Engineer: The target is an alphaproteobacterial protein of the "Sensors of blue-light using FAD" superfamily.

Target sequence: MHRLVYFSNANLDLNLSAIEGMVEMSAERNRPRRISGALLYNGLNFLQILEGPRQALTPLYLQIRMDSRHSGVVKLVHERISMRSFPDWGMKLVCGAPEYVAVARETAPREGGLSAMVDGFFSVGQAAAFAEHR

Starting minibinder: MSEKEIQKEFAERQQKKLNKAIAKIAKKDPKKGKEIEQGINTLYAFIWSKILGDDDDDFDFDDDDQ

Modelled complex:
């Protein structure tokens, strides 16, 4: 079983309703392929965490790179795992409220830097929100 | 424009904007500004490592994956 983590820049035309729809469609697509994970959104960027069989994740990553709803996709992590961190829902949306950040940190393994990536990801959201309210 | 060039352009542009926001936050709350800066710098260290490095690990077709 593998975990993949991607960072990308969300299309500025997306609203929260569109992002929720993306996650619902991803959950339906992922569930029969034994893929689970989370899509984190901080107002500027996506951090997507996917867990499942390598054979299912490889073609999904290619689809993600071609998706016009984001750009500049960077793969940060590819690792083998023994146990999933995200439950059987196919895909979960995590927005930048501090309480959701704490839950994501508790479920992320400390090794491989994933906890630090999640912390920095939402720090981006905090800084971006401050700039918007000048 | 190549994939790496696109990644680099976004990273450079966003870090410039974020650094300006961090400076303003630090004027009002230096402790919070430092915490946010450290988190962002850590994330971008991972991002730059992947932009500037090789991305060969994705397509490891080793048969040991049972």
């Amino acid at each position: 079983m593998h975990r993949l983590v991607y960072f990308s820049n969300a299309n500025l035309d997306l609203n929260l309703s569109a992002i929720e729809g993306m996650v619902e469609m991803s959950a339906e697509r992922n569930r029969p392929r034994r893929i689970s994970g989370a899509l984190l959104y901080n107002g500027l960027n996506f951090l997507q965490i996917l867990e499942g069989p390598r054979q299912a994740l490889t073609p999904l990553y290619l689809q993600i790179r071609m998706d016009s709803r984001h750009s500049g996709v960077v793969k940060l992590v590819h690792e083998r795992i023994s146990m999933r961190s995200f439950p059987d829902w196919g895909m979960k949306l995590v927005c930048g409220a501090p309480e959701y950040v704490a839950v994501a940190r508790e479920t992320a393994p400390r090794e491989g830097g994933l906890s630090a990536m999640v912390d920095g990801f939402f720090s981006v959201g905090q800084a971006a929100a401050f700039a918007e309210h000048r | 424009m190549s994939e790496k060039e696109i990644q680099k352009e976004f990273a450079e542009r966003q870090q410039k904007k974020l650094n300006k926001a961090i400076a303003k936050i630090a004027k009002k709350d230096p402790k919070k500004g430092k915490e946010i800066e450290q988190g962002i710098n850590t994330l971008y260290a991972f991002i730059w490592s992947k932009i500037l490095g090789d991305d060969d690990d994705d397509f490891d077709f080793d048969d040991d994956d049972q």

Analyst: All the structures and binding effects here come from computation, not measurement.

Engineer: What does A to Y at binder position 11 do?

Analyst: It is predicted to be harmful. A11, in the first helix, has no lasting target contact. Tyrosine reaches the target's F7, G72 and V74 and hydrogen-bonds to the G72 backbone, but binder Q7, F10 and L43 each lose a contact. The ring may crowd its neighbours, and the starting design stays.

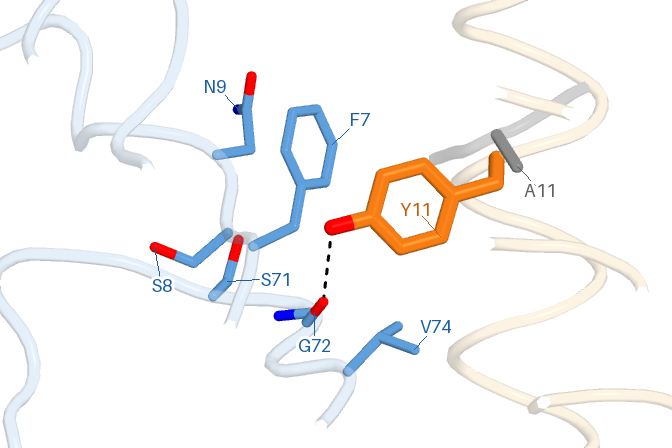
A to Y at position 11 near target F7, G72 and V74, with the old side chain gray, the new one orange and target residues blue. Only one of the repeated predictions is pictured each time, with dashes for its possible hydrogen bonds; the description keeps to bonds found in a majority of the models.

Engineer: And A to V at position 21, in the same helix?

Analyst: That ranks better and becomes the working design. Alanine touches only the target's A127, while valine also reaches F130 and A131. Its two extra methyl groups probably cover this hydrophobic stretch of helix more fully. Contacts also shift further away, with binder E3 gaining some and Q7, F10 and Q14 losing some.

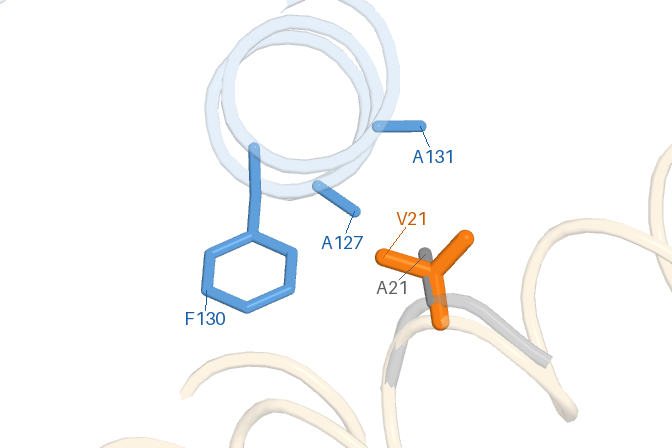
A to V at position 21, beside target A127, F130 and A131.

Engineer: How about L to Y at position 43, in the second helix?

Analyst: This design ranks far worse. Leucine rests against the target's G120 and F121. Tyrosine keeps both and adds F7 and V124, but binder I36 leaves target S123, and binder E3 loses its salt bridge to R65. I suspect a large ring with a polar hydroxyl fits this nonpolar site poorly.

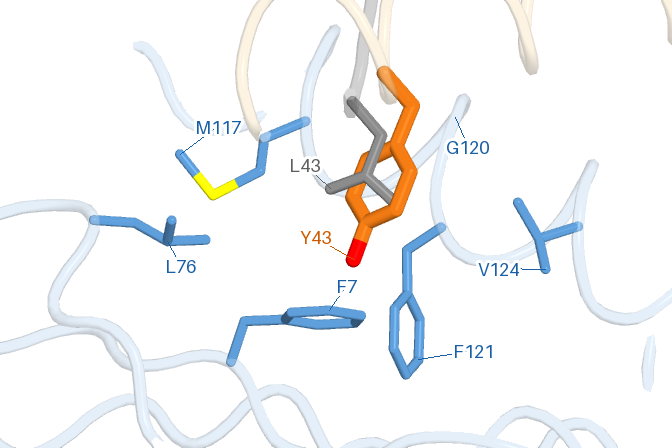
L to Y at position 43, among target F7, G120, F121 and V124.

Engineer: What about L to V at position 43?

Analyst: The replacement is predicted to be harmful, so leucine stays. Valine still meets the target's G120 and F121, yet binder E3 and I36 lose the same contacts as with tyrosine. With both a larger and a smaller residue ranking worse, the site seems to suit leucine's size and shape.

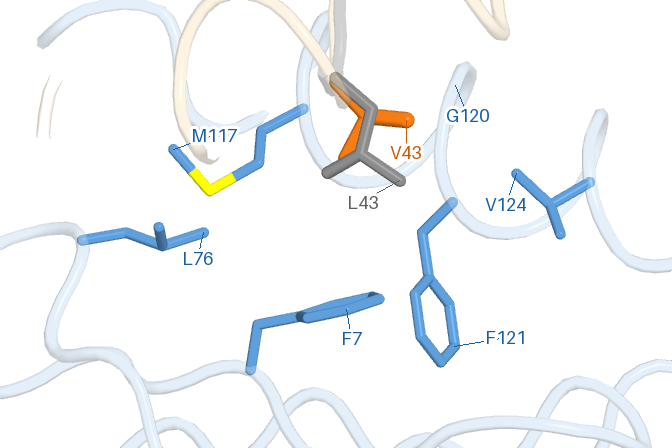
L to V at position 43, near target G120 and F121.

Engineer: What comes of D to E at position 60, in the acidic tail?

Analyst: The ranking hardly moves, and the working design keeps aspartate. Both residues only graze the target's R54, so the same charge on a longer side chain apparently adds little.

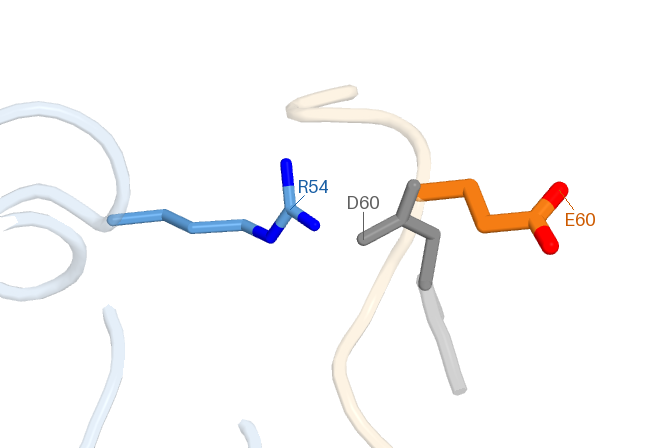
D to E at position 60, with target R54.

Engineer: And Q to H at position 14, in the first helix?

Analyst: It is predicted to be harmless but no gain, and is not kept. Glutamine just brushes the target's L44, whereas histidine lies against L44 and N9 and hydrogen-bonds to N9. Binder Q7 and F10 gain contacts while E3 loses some, so the changes may cancel.

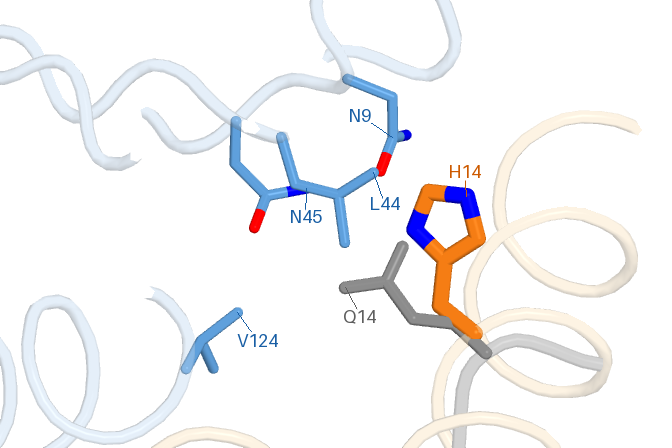
Q to H at position 14, near target N9 and L44.

Engineer: How does L to I at position 18 fare?

Analyst: It ranks worse, and leucine remains. Both side chains touch the target's V124, and the shifts elsewhere resemble those with histidine at 14, so the contacts do not explain it. Isoleucine branches closer to the backbone and may sit less comfortably in this helix.

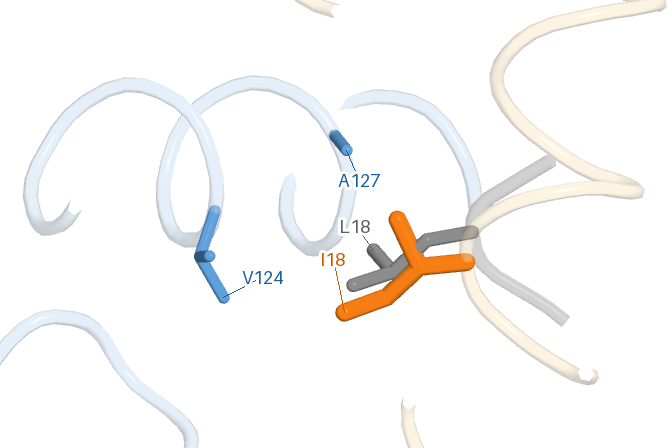
L to I at position 18, beside target V124 and A127.

Engineer: What about K to F at position 4, near the start of that helix?

Analyst: The prediction is that it is harmful. Lysine has no consistent partner, and phenylalanine finds the target's V74. However, neighbouring binder E3 loses its R65 salt bridge and its contact with V73, which may outweigh the new hydrophobic contact. Lysine stays.

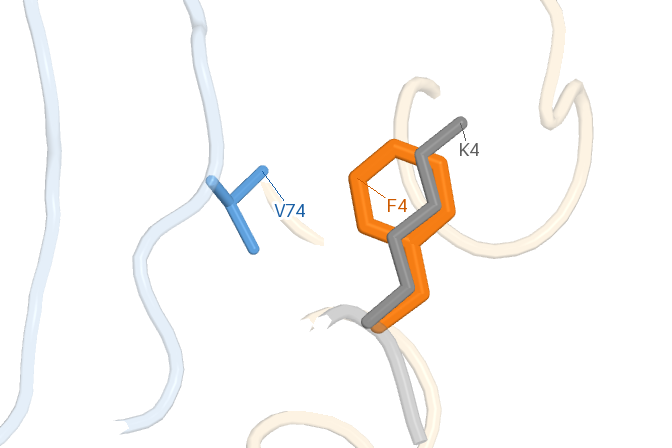
K to F at position 4, with target V74.

Engineer: And Q to V at position 7?

Analyst: That design ranks worse and is set aside. In the working design, this glutamine touches the target's F7, G72 and V74, and hydrogen-bonds to N9 and the G72 backbone. Valine retains only a contact with G72. The position probably needs glutamine's reach and its amide group.

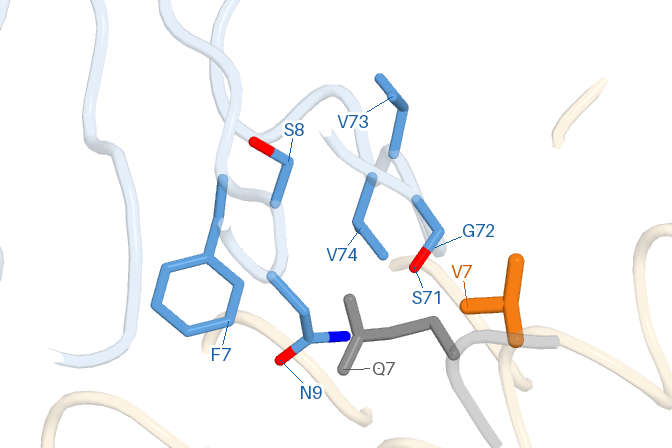
Q to V at position 7, near target F7, N9, G72 and V74.

Engineer: What happens with E to G at position 3?

Analyst: It is predicted to be harmful, so glutamate is retained. E3 forms a salt bridge with the target's R65 and hydrogen-bonds to the backbone of G72 and V73. Glycine holds none of these, and binder Q7 loses its bond to N9. The likely cost is a lost polar anchor, perhaps along with a floppier helix.

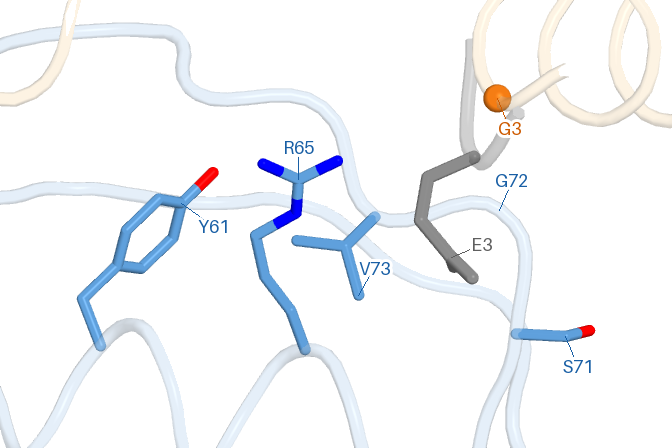
E to G at position 3, near target R65, G72 and V73.

Engineer: How about K to E at position 24, further along the first helix?

Analyst: The replacement is predicted to be helpful and joins V21 in the working design. Lysine lies against the target's F130, and in the starting design it sits near the similarly charged R134. Glutamate keeps the F130 contact and forms a salt bridge with R134, plausibly turning repulsion into attraction. Binder I36 also gains a contact with Q126, and binder D58 a salt bridge to K75.

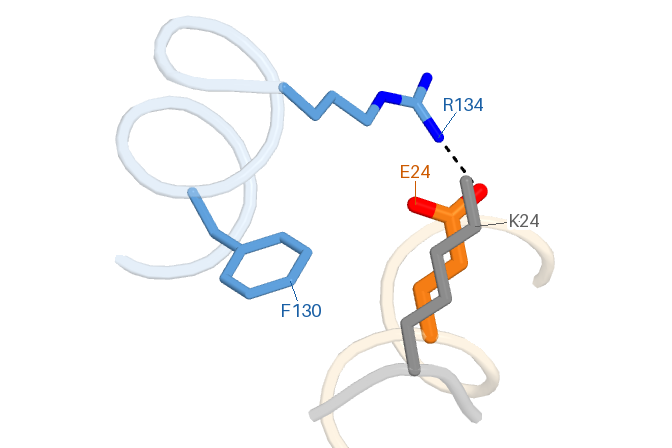
K to E at position 24, beside target F130 and R134.

Engineer: What does D to V at position 60 do?

Analyst: It ranks about level and is not adopted. In the current working design, D60 forms a salt bridge with the target's R54, which valine merely skims. Binder D57, D58 and D64 lose contacts too, suggesting that the tail contributes little.

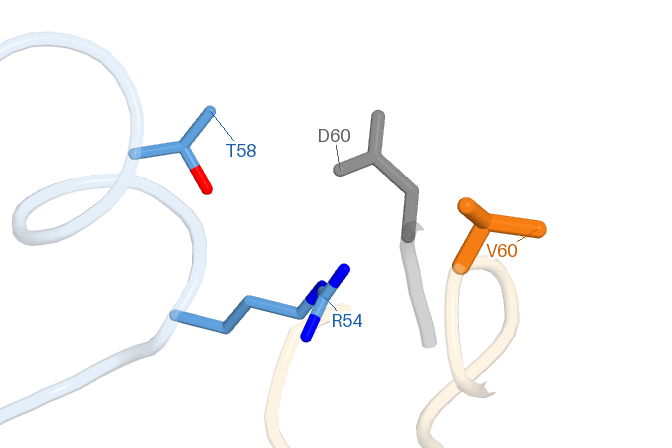
D to V at position 60, near target R54 and T58.

Engineer: And K to E at position 50, in the second helix?

Analyst: This is predicted to be harmless, without improving on the working design. Either residue lies against the target's V74 and L76, though the tail loses its links to K75. The carbon portion of the side chain seems to matter more here than its charge.

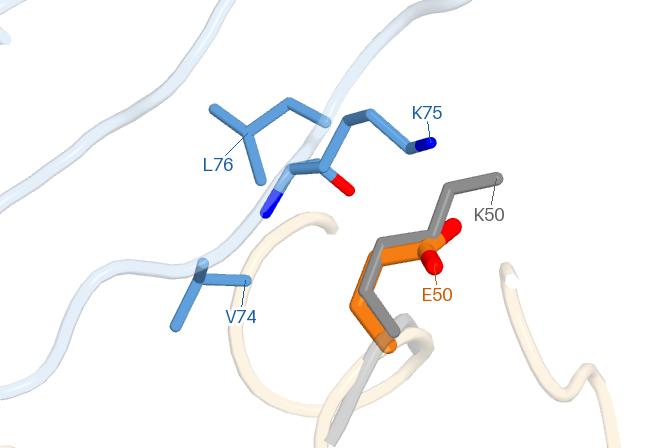
K to E at position 50, beside target V74, K75 and L76.

Engineer: What about D to S at position 60?

Analyst: The design ranks neither better nor worse, so aspartate stays. Serine gives up the salt bridge and makes only a glancing contact with the target's R54. Acidic, nonpolar and small polar replacements all prove neutral here, so that pairing looks dispensable.

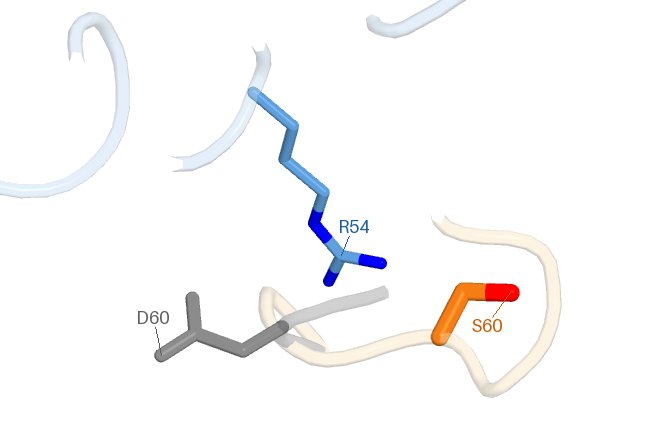
D to S at position 60 near target R54, with the old binder laid onto the new pose.

Engineer: How does D to E at position 58 compare?

Analyst: It ranks much the same and is not carried forward. Aspartate pairs with the target's K75, while glutamate finds no stable partner, and binder D57 loses its backbone hydrogen bond to K75. These tail contacts are probably transient.

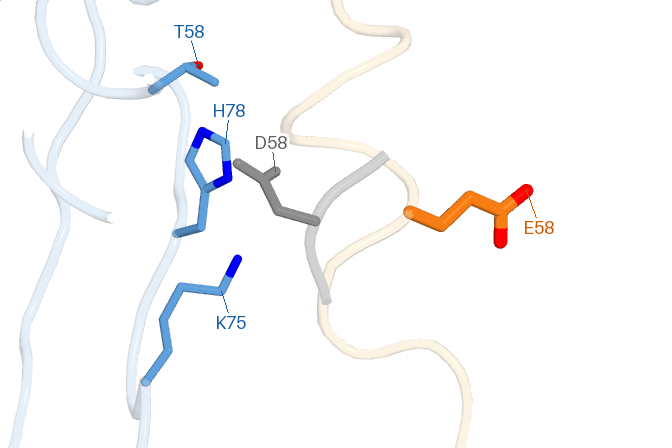
D to E at position 58, near target T58, K75 and H78.

Engineer: And D to K at position 64?

Analyst: It is predicted to be harmless, and the working design stands. Aspartate touches the target's H2, whereas lysine has no regular contact, and binder D60 loses its salt bridge. Tolerating a charge reversal again suggests a loosely held tail.

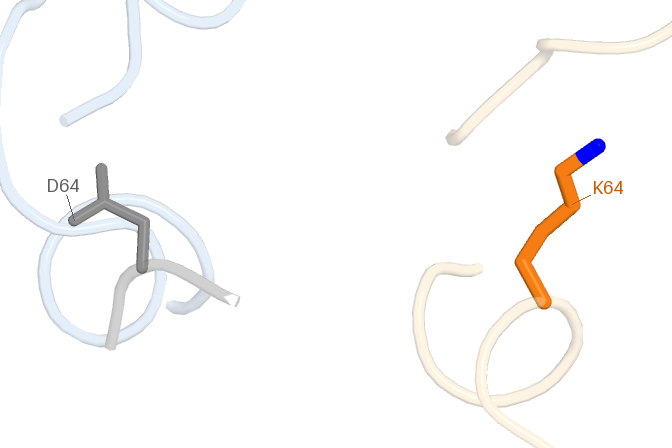
D to K at position 64, with the old binder laid onto the new pose and no target residue close enough to draw.

Engineer: Which design is best overall?

Analyst: The one with A to V at position 21 and K to E at position 24. It ranks better than the start, and its interface is predicted with confidence.

Final sequence: MSEKEIQKEFAERQQKKLNKVIAEIAKKDPKKGKEIEQGINTLYAFIWSKILGDDDDDFDFDDDDQ

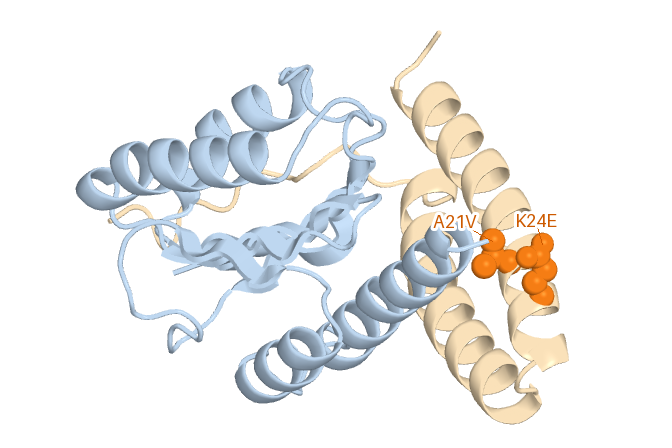
The whole final complex, with the target pale blue, the binder pale orange and the changed side chains as orange spheres.

Engineer: So what does this target want from a binder?

Analyst: The predictions favor two helices with well-fitted nonpolar side chains: leucine at 18 against target V124, valine at 21 against A127, F130 and A131, and leucine at 43 against G120 and F121. Binder I25, I36, I40, F46 and I47 extend that surface, though no replacement tests them.

They also favor polar anchors, with glutamate at 3 facing target R65, glutamate at 24 facing R134, and glutamine at 7 reaching the backbone around G72 and V73. They disfavor removing those anchors, adding the aromatic rings tried at 4, 11 and 43, and swapping leucine for isoleucine at 18 or valine at 43. Positions 14 and 50 and the acidic tail tolerate the replacements tried, but show no predicted gain.